Recognition of a TIP20 domain helical surface by a minibinder

The surface covered by the binder was largely helical: a strip of leucine, isoleucine and methionine side chains, interrupted by a serine and flanked by polar and charged residues. It belonged to a TATA-binding protein interacting (TIP20) domain-containing protein from Strongyloidea.

Target sequence: MHHDIRLLSYLMLMKLAMLCPNQLVQRLDKICESLKDMHHDIRLLSYLMLMKLALLCPNQLVQRLDKICESLKTQLQIKPKTNAVKQEIDKQDELKRAVIRVVLALQKIPDAERHQQLADVAAMMRSSAELRALTEIVQRDAMRTFAAGDVPMETI

Starting minibinder, 66 residues: NEEEREYEELIDFIEELFEAAKKKVRKRMREGRDPEAARRELEELEERQRKFRAKRKAFREEARRA

A model of the two together, with the target as the first chain:
Amino acid sequence: MHHDIRLLSYLMLMKLAMLCPNQLVQRLDKICESLKDMHHDIRLLSYLMLMKLALLCPNQLVQRLDKICESLKTQLQIKPKTNAVKQEIDKQDELKRAVIRVVLALQKIPDAERHQQLADVAAMMRSSAELRALTEIVQRDAMRTFAAGDVPMETI
Amino acid sequence: NEEEREYEELIDFIEELFEAAKKKVRKRMREGRDPEAARRELEELEERQRKFRAKRKAFREEARRA
């Protein structure tokens, strides 16, 4: 019961975010806590909500930048286990791409270069061939996905 | 318990967001350049809200049977 309802609720938050960004900010601290949720889908939706809020309400995200960047770094540092199955690898890659989207959105806020926490995450993204490749995928898909508003709508 | 209280608070917040979104769209329908597009958006919001409530009720019923 609680996971299905919670997932449905997070999907509704995503769909309503563009219409009510100032109201969504009221849950920003809860969204940041959800970056550590036990469920993959909740973590993913939480990163995507942060990406949207970085574009819509950047000053609110700056106030929480230490906590956000700590989660971004932690997720980017996760290595697949030697015997990980394809599904686990794909899920980790999906989360890393969402994290990269958050970093790219945060880099567009005013005076972004003055925040050392963000500079550290950006340097981490450039530090490995894996993260550079994922960044290229995200940037290519952002040109198409941003125009299409590509969120899985059928999950509801 | 605490998890159930958090879910109820989240559900109440979603309902408040639906009402805020509908209020904005109703304003655009009265004052905007394209009231027919705003009307369709309002109808979509109302349908989405109805489906959210129905799906939530279905999940509660399935959990009660388990």
């Amino acid at each position: 019961m609680h996971h299905d309802i919670r997932l449905l609720s997070y999907l509704m938050l995503m769909k309503l975010a563009m219409l009510c960004p100032n109201q969504l900010v009221q849950r920003l601290d809860k969204i940041c806590e959800s970056l550590k949720d036990m469920h993959h889908d909740i973590r993913l939706l939480s990163y995507l909500m942060l990406m949207k809020l970085a574009l819509l309400c950047p000053n609110q995200l700056v106030q929480r930048l230490d906590k956000i960047c700590e989660s971004l770094k932690t997720q980017l540092q996760i290595k697949p286990k030697t015997n990980a199955v394809k599904q686990e690898i794909d899920k980790q890659d999906e989360l890393k791409r969402a994290v990269i989207r958050v970093v790219l959105a945060l880099q567009k806020i005013p005076d972004a270069e003055r925040h050392q926490q963000l500079a550290d995450v950006a340097a981490m993204m450039r530090s490995s061939a894996e993260l550079r490749a994922l960044t290229e995928i995200v940037q290519r898909d952002a040109m198409r996905t941003f125009a299409a508003g590509d969120v899985p709508m059928e999950t509801i | 318990n605490e998890e159930e209280r958090e879910y109820e608070e989240l559900i109440d917040f979603i309902e408040e967001l639906f009402e805020a979104a509908k209020k904005k769209v109703r304003k655009r329908m009265r004052e905007g350049r394209d009231p027919e597009a705003a009307r369709r958006e309002l109808e979509e919001l109302e349908e989405r809200q109805r489906k959210f409530r129905a799906k939530r009720k279905a999940f509660r019923e399935e959990a009660r049977r388990a």

The binder's first helix ran along the target from H2 to R27, while its second lay beside target residues including I5, L8, M12 and L19. Each design was made from, and compared with, the best so far, called the reference. All structures and binding effects were model predictions, and experiments might show otherwise.

1. Y7I replaced a first-helix tyrosine that touched target H2 and R6 and hydrogen-bonded to the H2 backbone. The design was predicted to bind far better and became the reference. Isoleucine gave up the hydrogen bond but kept both neighbours and added target I5, while binder F52 shifted from target M12 toward I5 and S9. The compact side chain may have let the helices settle more favorably in this particular background.

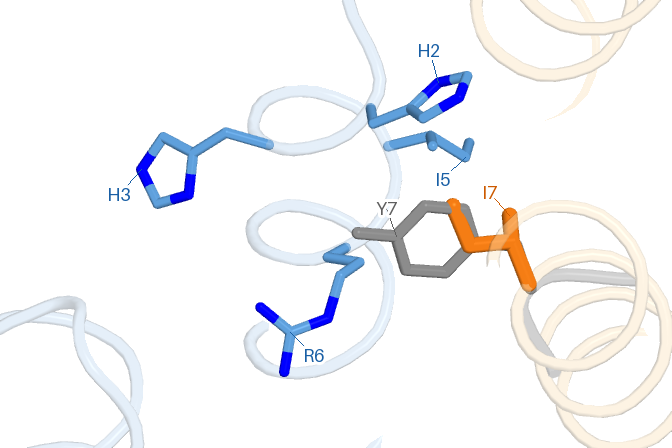
Y7I beside target H2, I5 and R6, with the old side chain gray, the new one orange and target residues blue. These views use one predicted model apiece and draw its polar contacts as dashes; the discussion ignores those that don't recur across predictions.

2. R33I altered a binder loop residue that had no persistent contact with the target. Predicted binding was essentially unchanged, and the reference stayed. Isoleucine also remained out of contact, which probably explained the indifference, although binder E41 now reached target L19.

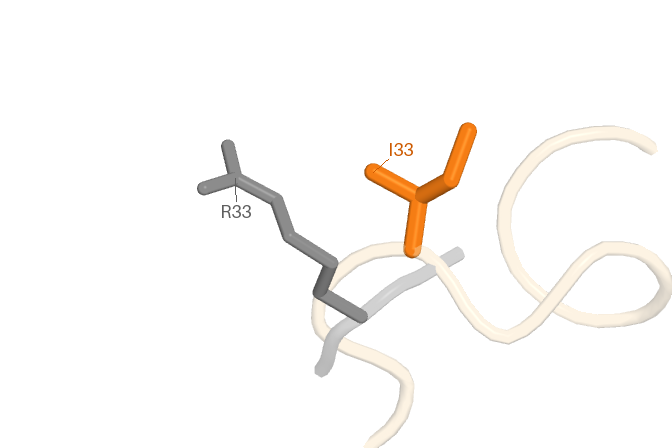
R33I, with no target residue near enough to be drawn.

3. F18D+E62F changed a phenylalanine lying against target M12 and L16 and a glutamate touching target M1. The pair underperformed in silico and was dropped. Aspartate only grazed M12 and L16, while binder F62 met target M1 and H2. Trading a ring for a charge beside nonpolar residues was a plausible cost, though the mutations were not separated.

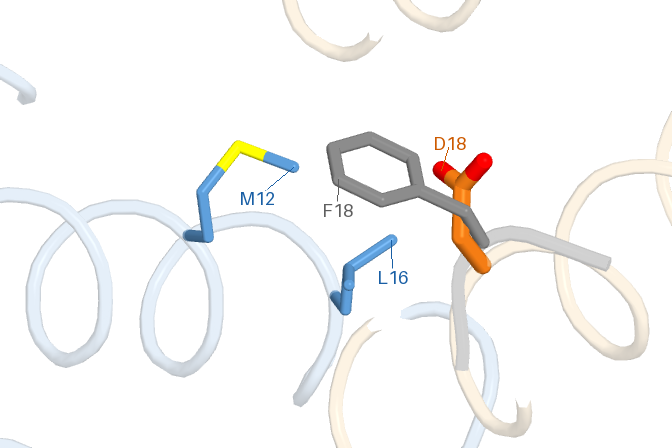
F18D beside target M12 and L16.

4. F18Y added a hydroxyl to the same ring over target M12 and L16. This design was predicted to bind worse and was not kept. Tyrosine retained both contacts, but binder L17 lost target C20. As with aspartate, the result suggested that this patch disfavored polar groups.

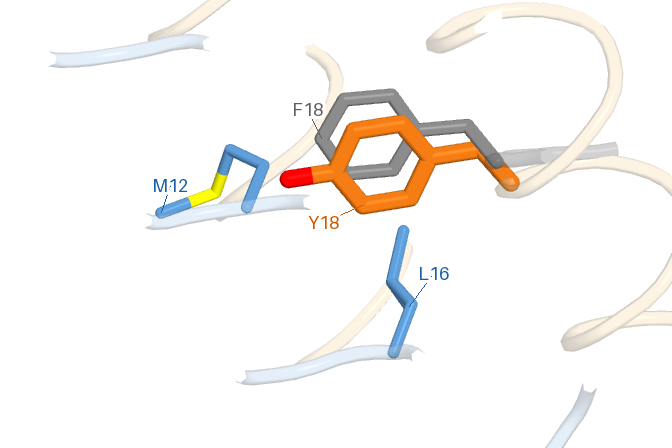
F18Y beside target M12 and L16.

5. L10W+F59N replaced a leucine contacting target S9, Y10 and R27 and a phenylalanine contacting target H2 and I5. The design underperformed the reference by a wide margin in silico. The binder could not be placed reliably, so its new contacts were unknown. Crowding by tryptophan or loss of nonpolar cover with asparagine could have been responsible.

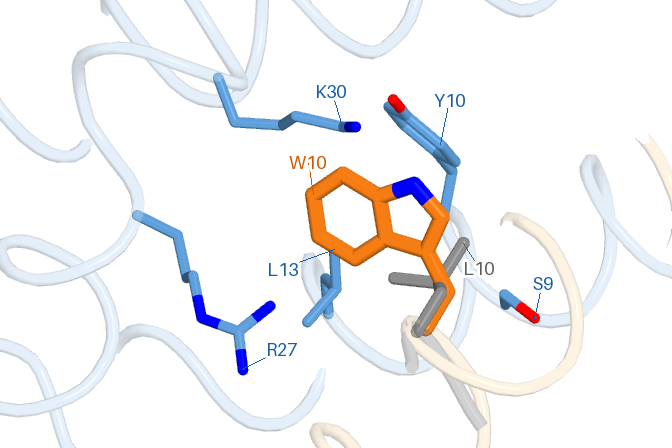
L10W with target S9, Y10, L13 and R27.

6. E3Y+L17F changed a glutamate next to target H2 and a leucine resting on target L16, C20 and Q23. It performed about as well as the reference in silico and was not adopted. Binder Y3 added target R6, and F17 added target L13 and L24, but binder I7 lost target I5 and binder R48 lost target M12. Gains and losses may have cancelled.

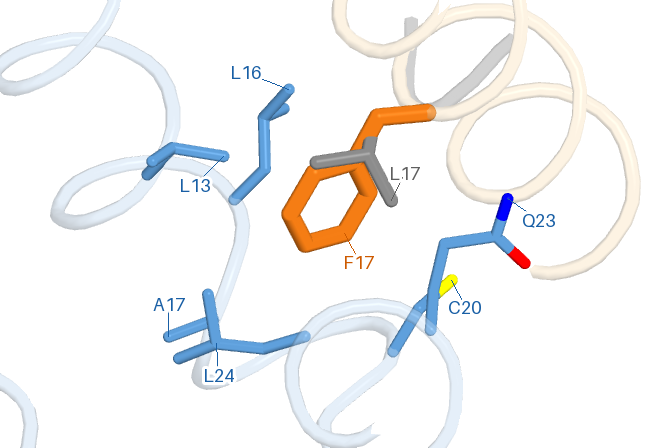
L17F among target L13, L16, C20, Q23 and L24.

7. I7A+F52W shortened the isoleucine touching target H2, I5 and R6 and enlarged the second-helix ring touching target I5, L8 and S9. Predicted binding was far worse, and both mutations were discarded. Alanine retained only I5, while tryptophan lay against L8 and M12. Either lost coverage or added bulk might have hurt, despite a new salt bridge from binder E3 to target R6.

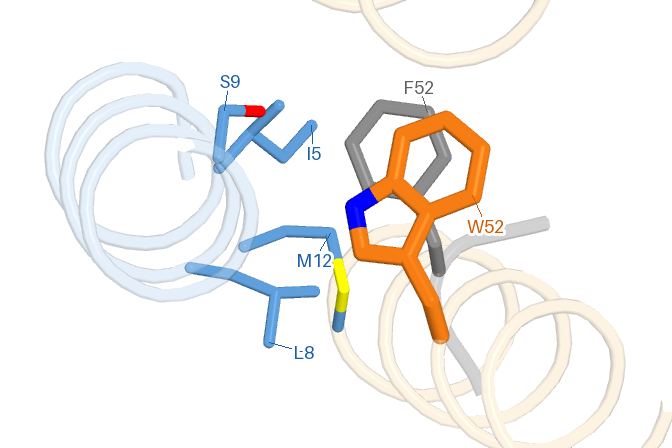
F52W with target I5, L8, S9 and M12.

8. E4Y+L17E replaced a glutamate beside target H2 and the leucine on target L16, C20 and Q23. In silico, the design greatly underperformed the reference. Binder Y4 hydrogen-bonded to target H2, but E17 kept only target Q23. A carboxylate probably suited the nonpolar patch less well than leucine or phenylalanine, although it was not tested alone.

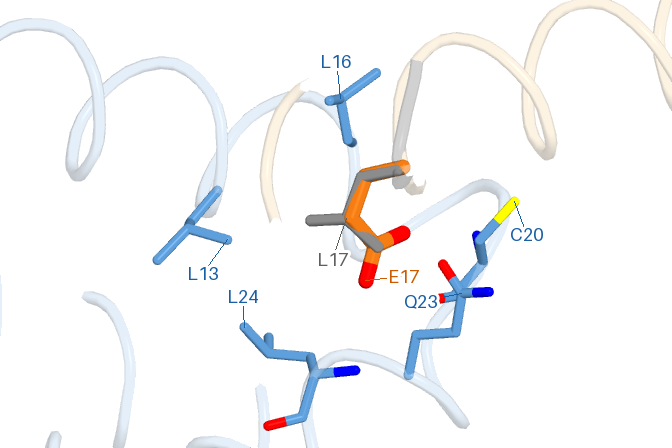
L17E with target L13, L16, C20, Q23 and L24.

9. E3S+L17F changed the glutamate by target H2 and, again, the leucine on target L16, C20 and Q23. It was predicted to bind about equally well, leaving the reference in place. Serine scarcely reached H2, while phenylalanine again extended to target L13 and L24 and binder I7 again lost target I5. Together with design 6, this suggested that the larger ring was tolerated without clear benefit.

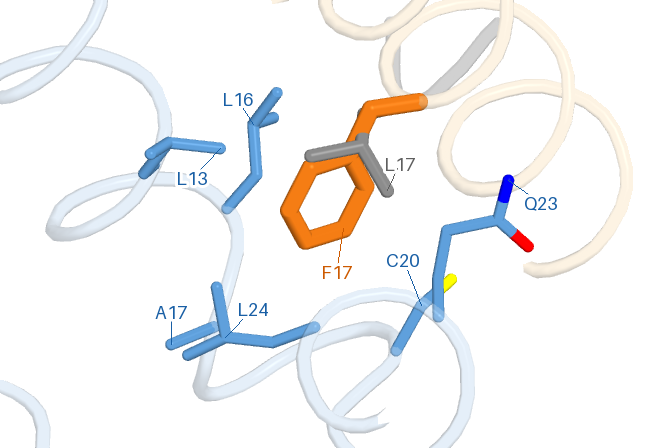
L17F beside target L13, L16, C20, Q23 and L24.

10. F52H+E62R altered the ring against target I5, L8 and S9 and the glutamate against target M1. The design outperformed the reference in silico and replaced it. Histidine kept I5 and L8 and hydrogen-bonded to S9, while arginine formed a salt bridge with target D4. Pairing the serine hydroxyl, removing a negative charge near the aspartate, or both could have helped.

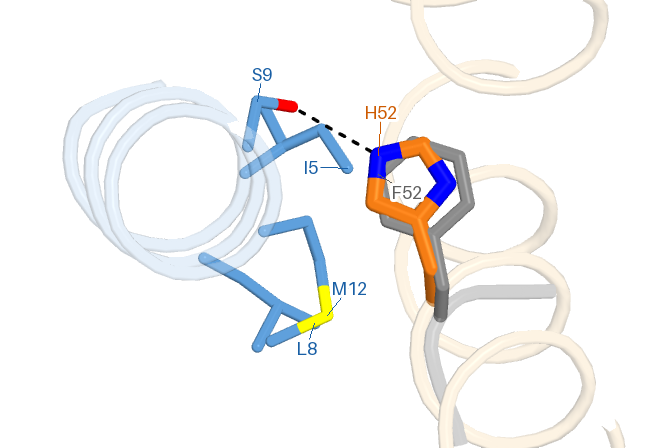
F52H with target I5, L8, S9 and M12.

11. R62H replaced the arginine paired with target D4. Predicted binding hardly moved, and arginine was retained. Histidine touched target M1 instead, and binder K55 also lost its salt bridge to D4 while remaining in contact. These bridges therefore seemed dispensable, pointing to binder H52 or the removal of E62 as the source of the preceding gain.

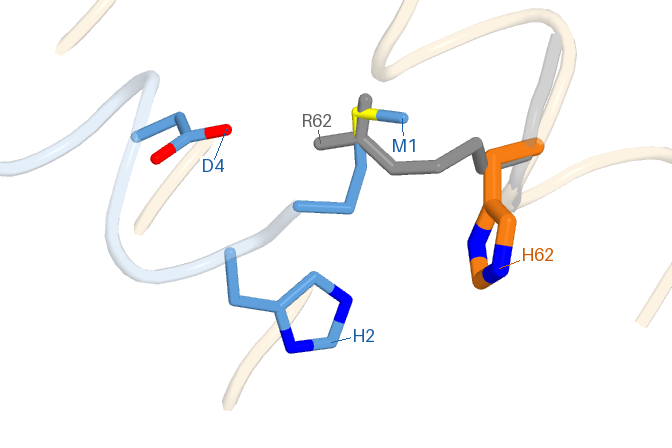
R62H near target M1, H2 and D4.

12. I7R put a positive charge in place of the isoleucine contacting target H2, I5 and R6. The design was predicted to bind far worse and was set aside. Arginine hydrogen-bonded to H2 and touched I5 but lost R6, and binder I11 came away from target I5. Repulsion from target R6 may have disturbed the first helix.

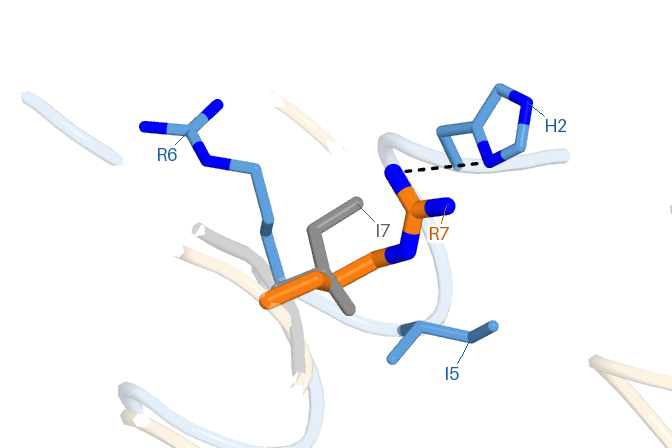
I7R beside target H2, I5 and R6.

13. A20R+V25H changed an alanine just brushing target C20 and Q23 and a valine on target L19. It underperformed heavily in silico, so the reference stood. Arginine reached Q23 and histidine kept L19, but binder L45 lost target L19 and binder H52 lost its hydrogen bond to target S9. The larger residues may have displaced the second helix.

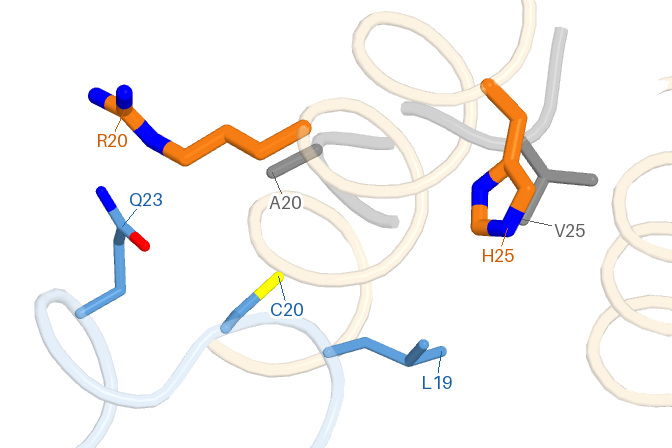
A20R+V25H with target L19, C20 and Q23.

14. I14V+A20S trimmed an isoleucine on target S9, M12 and L13 and added a hydroxyl to the alanine near target C20 and Q23. Predicted to bind better, this design became the reference. Valine kept the same partners, serine hydrogen-bonded to Q23, and binder F13 gained target L24, while binder H52 exchanged target I5 for M12. The new bond or a closer fit could have contributed, but neither mutation was isolated.

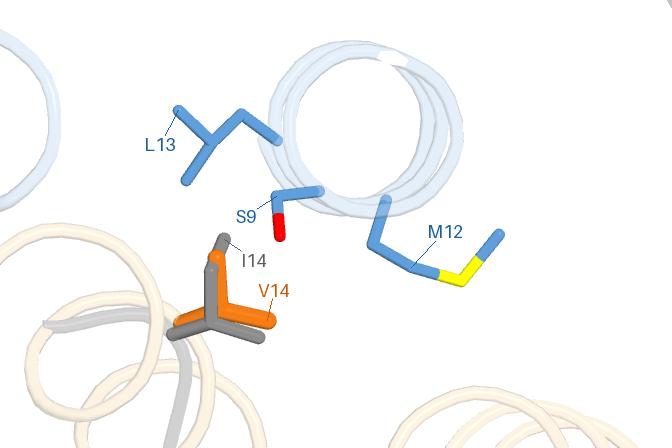
I14V against target S9, M12 and L13.

15. I7Y restored the original tyrosine where isoleucine touched target H2, I5 and R6. The design roughly matched the reference in silico, and isoleucine stayed. Tyrosine contacted only H2 and R6, while binder H52 picked up target I5. The large predicted advantage of isoleucine in design 1 thus appeared to depend on the rest of the interface.

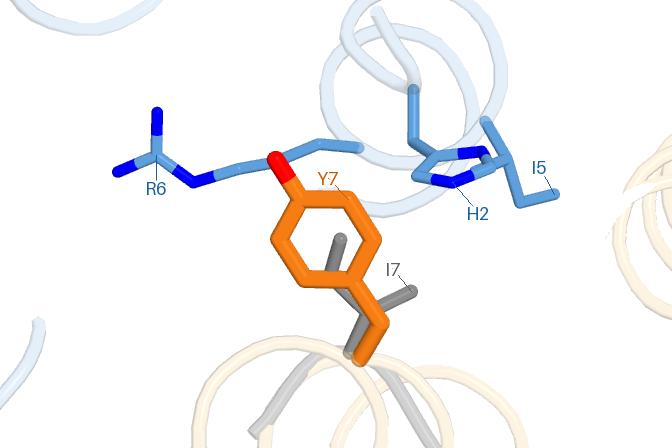
I7Y beside target H2, I5 and R6.

16. S20P+F59K replaced the serine bonded to target Q23 and the phenylalanine on target H2 and I5. Binding was predicted to be far worse, and neither mutation was kept. Proline lost the hydrogen bond, lysine retained only H2, and binder F18 left target L16. Proline may have distorted the first helix, and lysine may have been a poor cover for target I5.

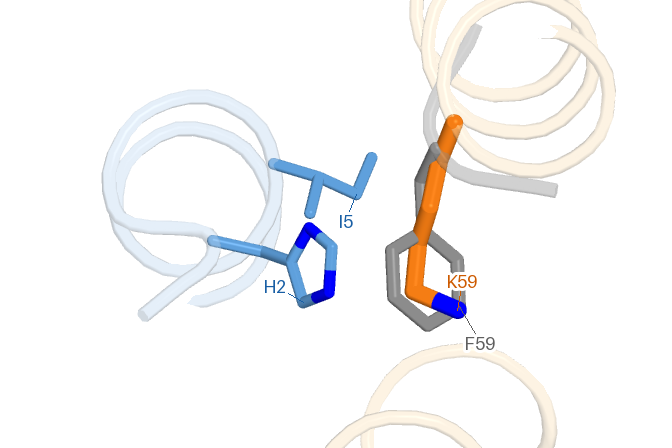
F59K near target H2 and I5.

17. E3V+L45Q changed the glutamate beside target H2 and a second-helix leucine on target L19. The pair underperformed sharply in silico and was rejected. No dependable arrangement of the complex emerged, so contacts could not explain the result. Since other designs had tolerated mutations at binder position 3, the polar glutamine was the likelier, though unproven, cause.

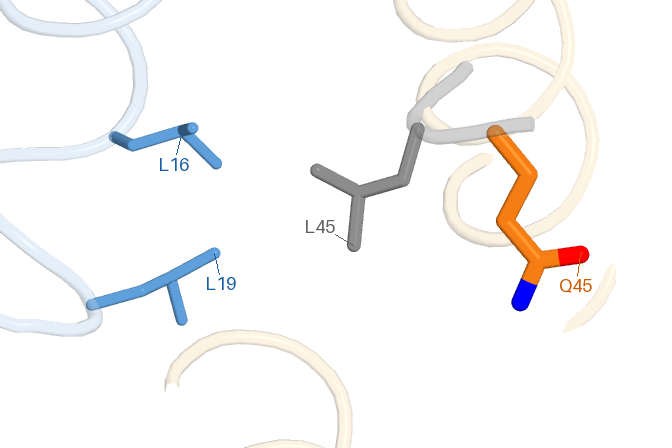
L45Q, laid onto the earlier design's pose, with target L16 and L19.

18. E4V replaced a glutamate in only marginal contact with target H2. Predicted binding stayed about the same, as did the contact: valine was equally marginal, consistent with a position at the rim of the interface. The reference was retained.

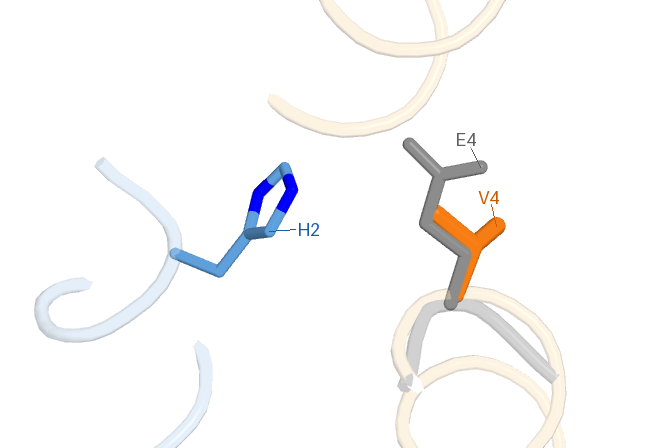
E4V near target H2.

The best design overall was design 14, carrying Y7I+I14V+A20S+F52H+E62R. It was predicted to bind far better than the starting minibinder, with a confidently modelled interface.

Final sequence: NEEEREIEELIDFVEELFESAKKKVRKRMREGRDPEAARRELEELEERQRKHRAKRKAFRERARRA

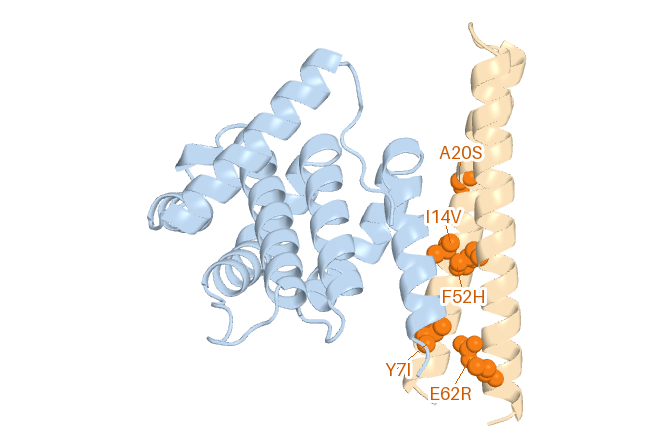
The final complex, with the target pale blue, the binder pale orange and side chains that differ from the start as orange spheres.

The predictions favored a binder with a continuous nonpolar face. On its first helix, I7, L10, I11, F13, V14, L17 and F18 covered the target strip from I5 through M12 and L16 to R27. Binder A21, V25 and L45 surrounded target L19, and binder F59 covered target H2 and I5. Binder position 7 suited isoleucine or, in the later background, tyrosine; position 17 accepted leucine or phenylalanine; and position 18 preferred phenylalanine even to tyrosine.

The favored polar side chains were modest in size and had specific partners: binder H52 with target S9, and binder S20 with target Q23, though each arrived alongside another mutation. Binder position 62 accepted arginine or histidine, and positions 4 and 33 tolerated the single mutations tried.

The predictions argued against arginine at binder position 7 and added polarity at 18. Less directly, through paired mutations, they also cautioned against polar or charged residues at 17, 45 and 59, alanine at 7, tryptophan at 10 or 52, larger residues at 20 and 25, and proline within the first helix. Extra hydrogen bonds and salt bridges did not rescue predicted binding in designs that gave up central nonpolar contacts.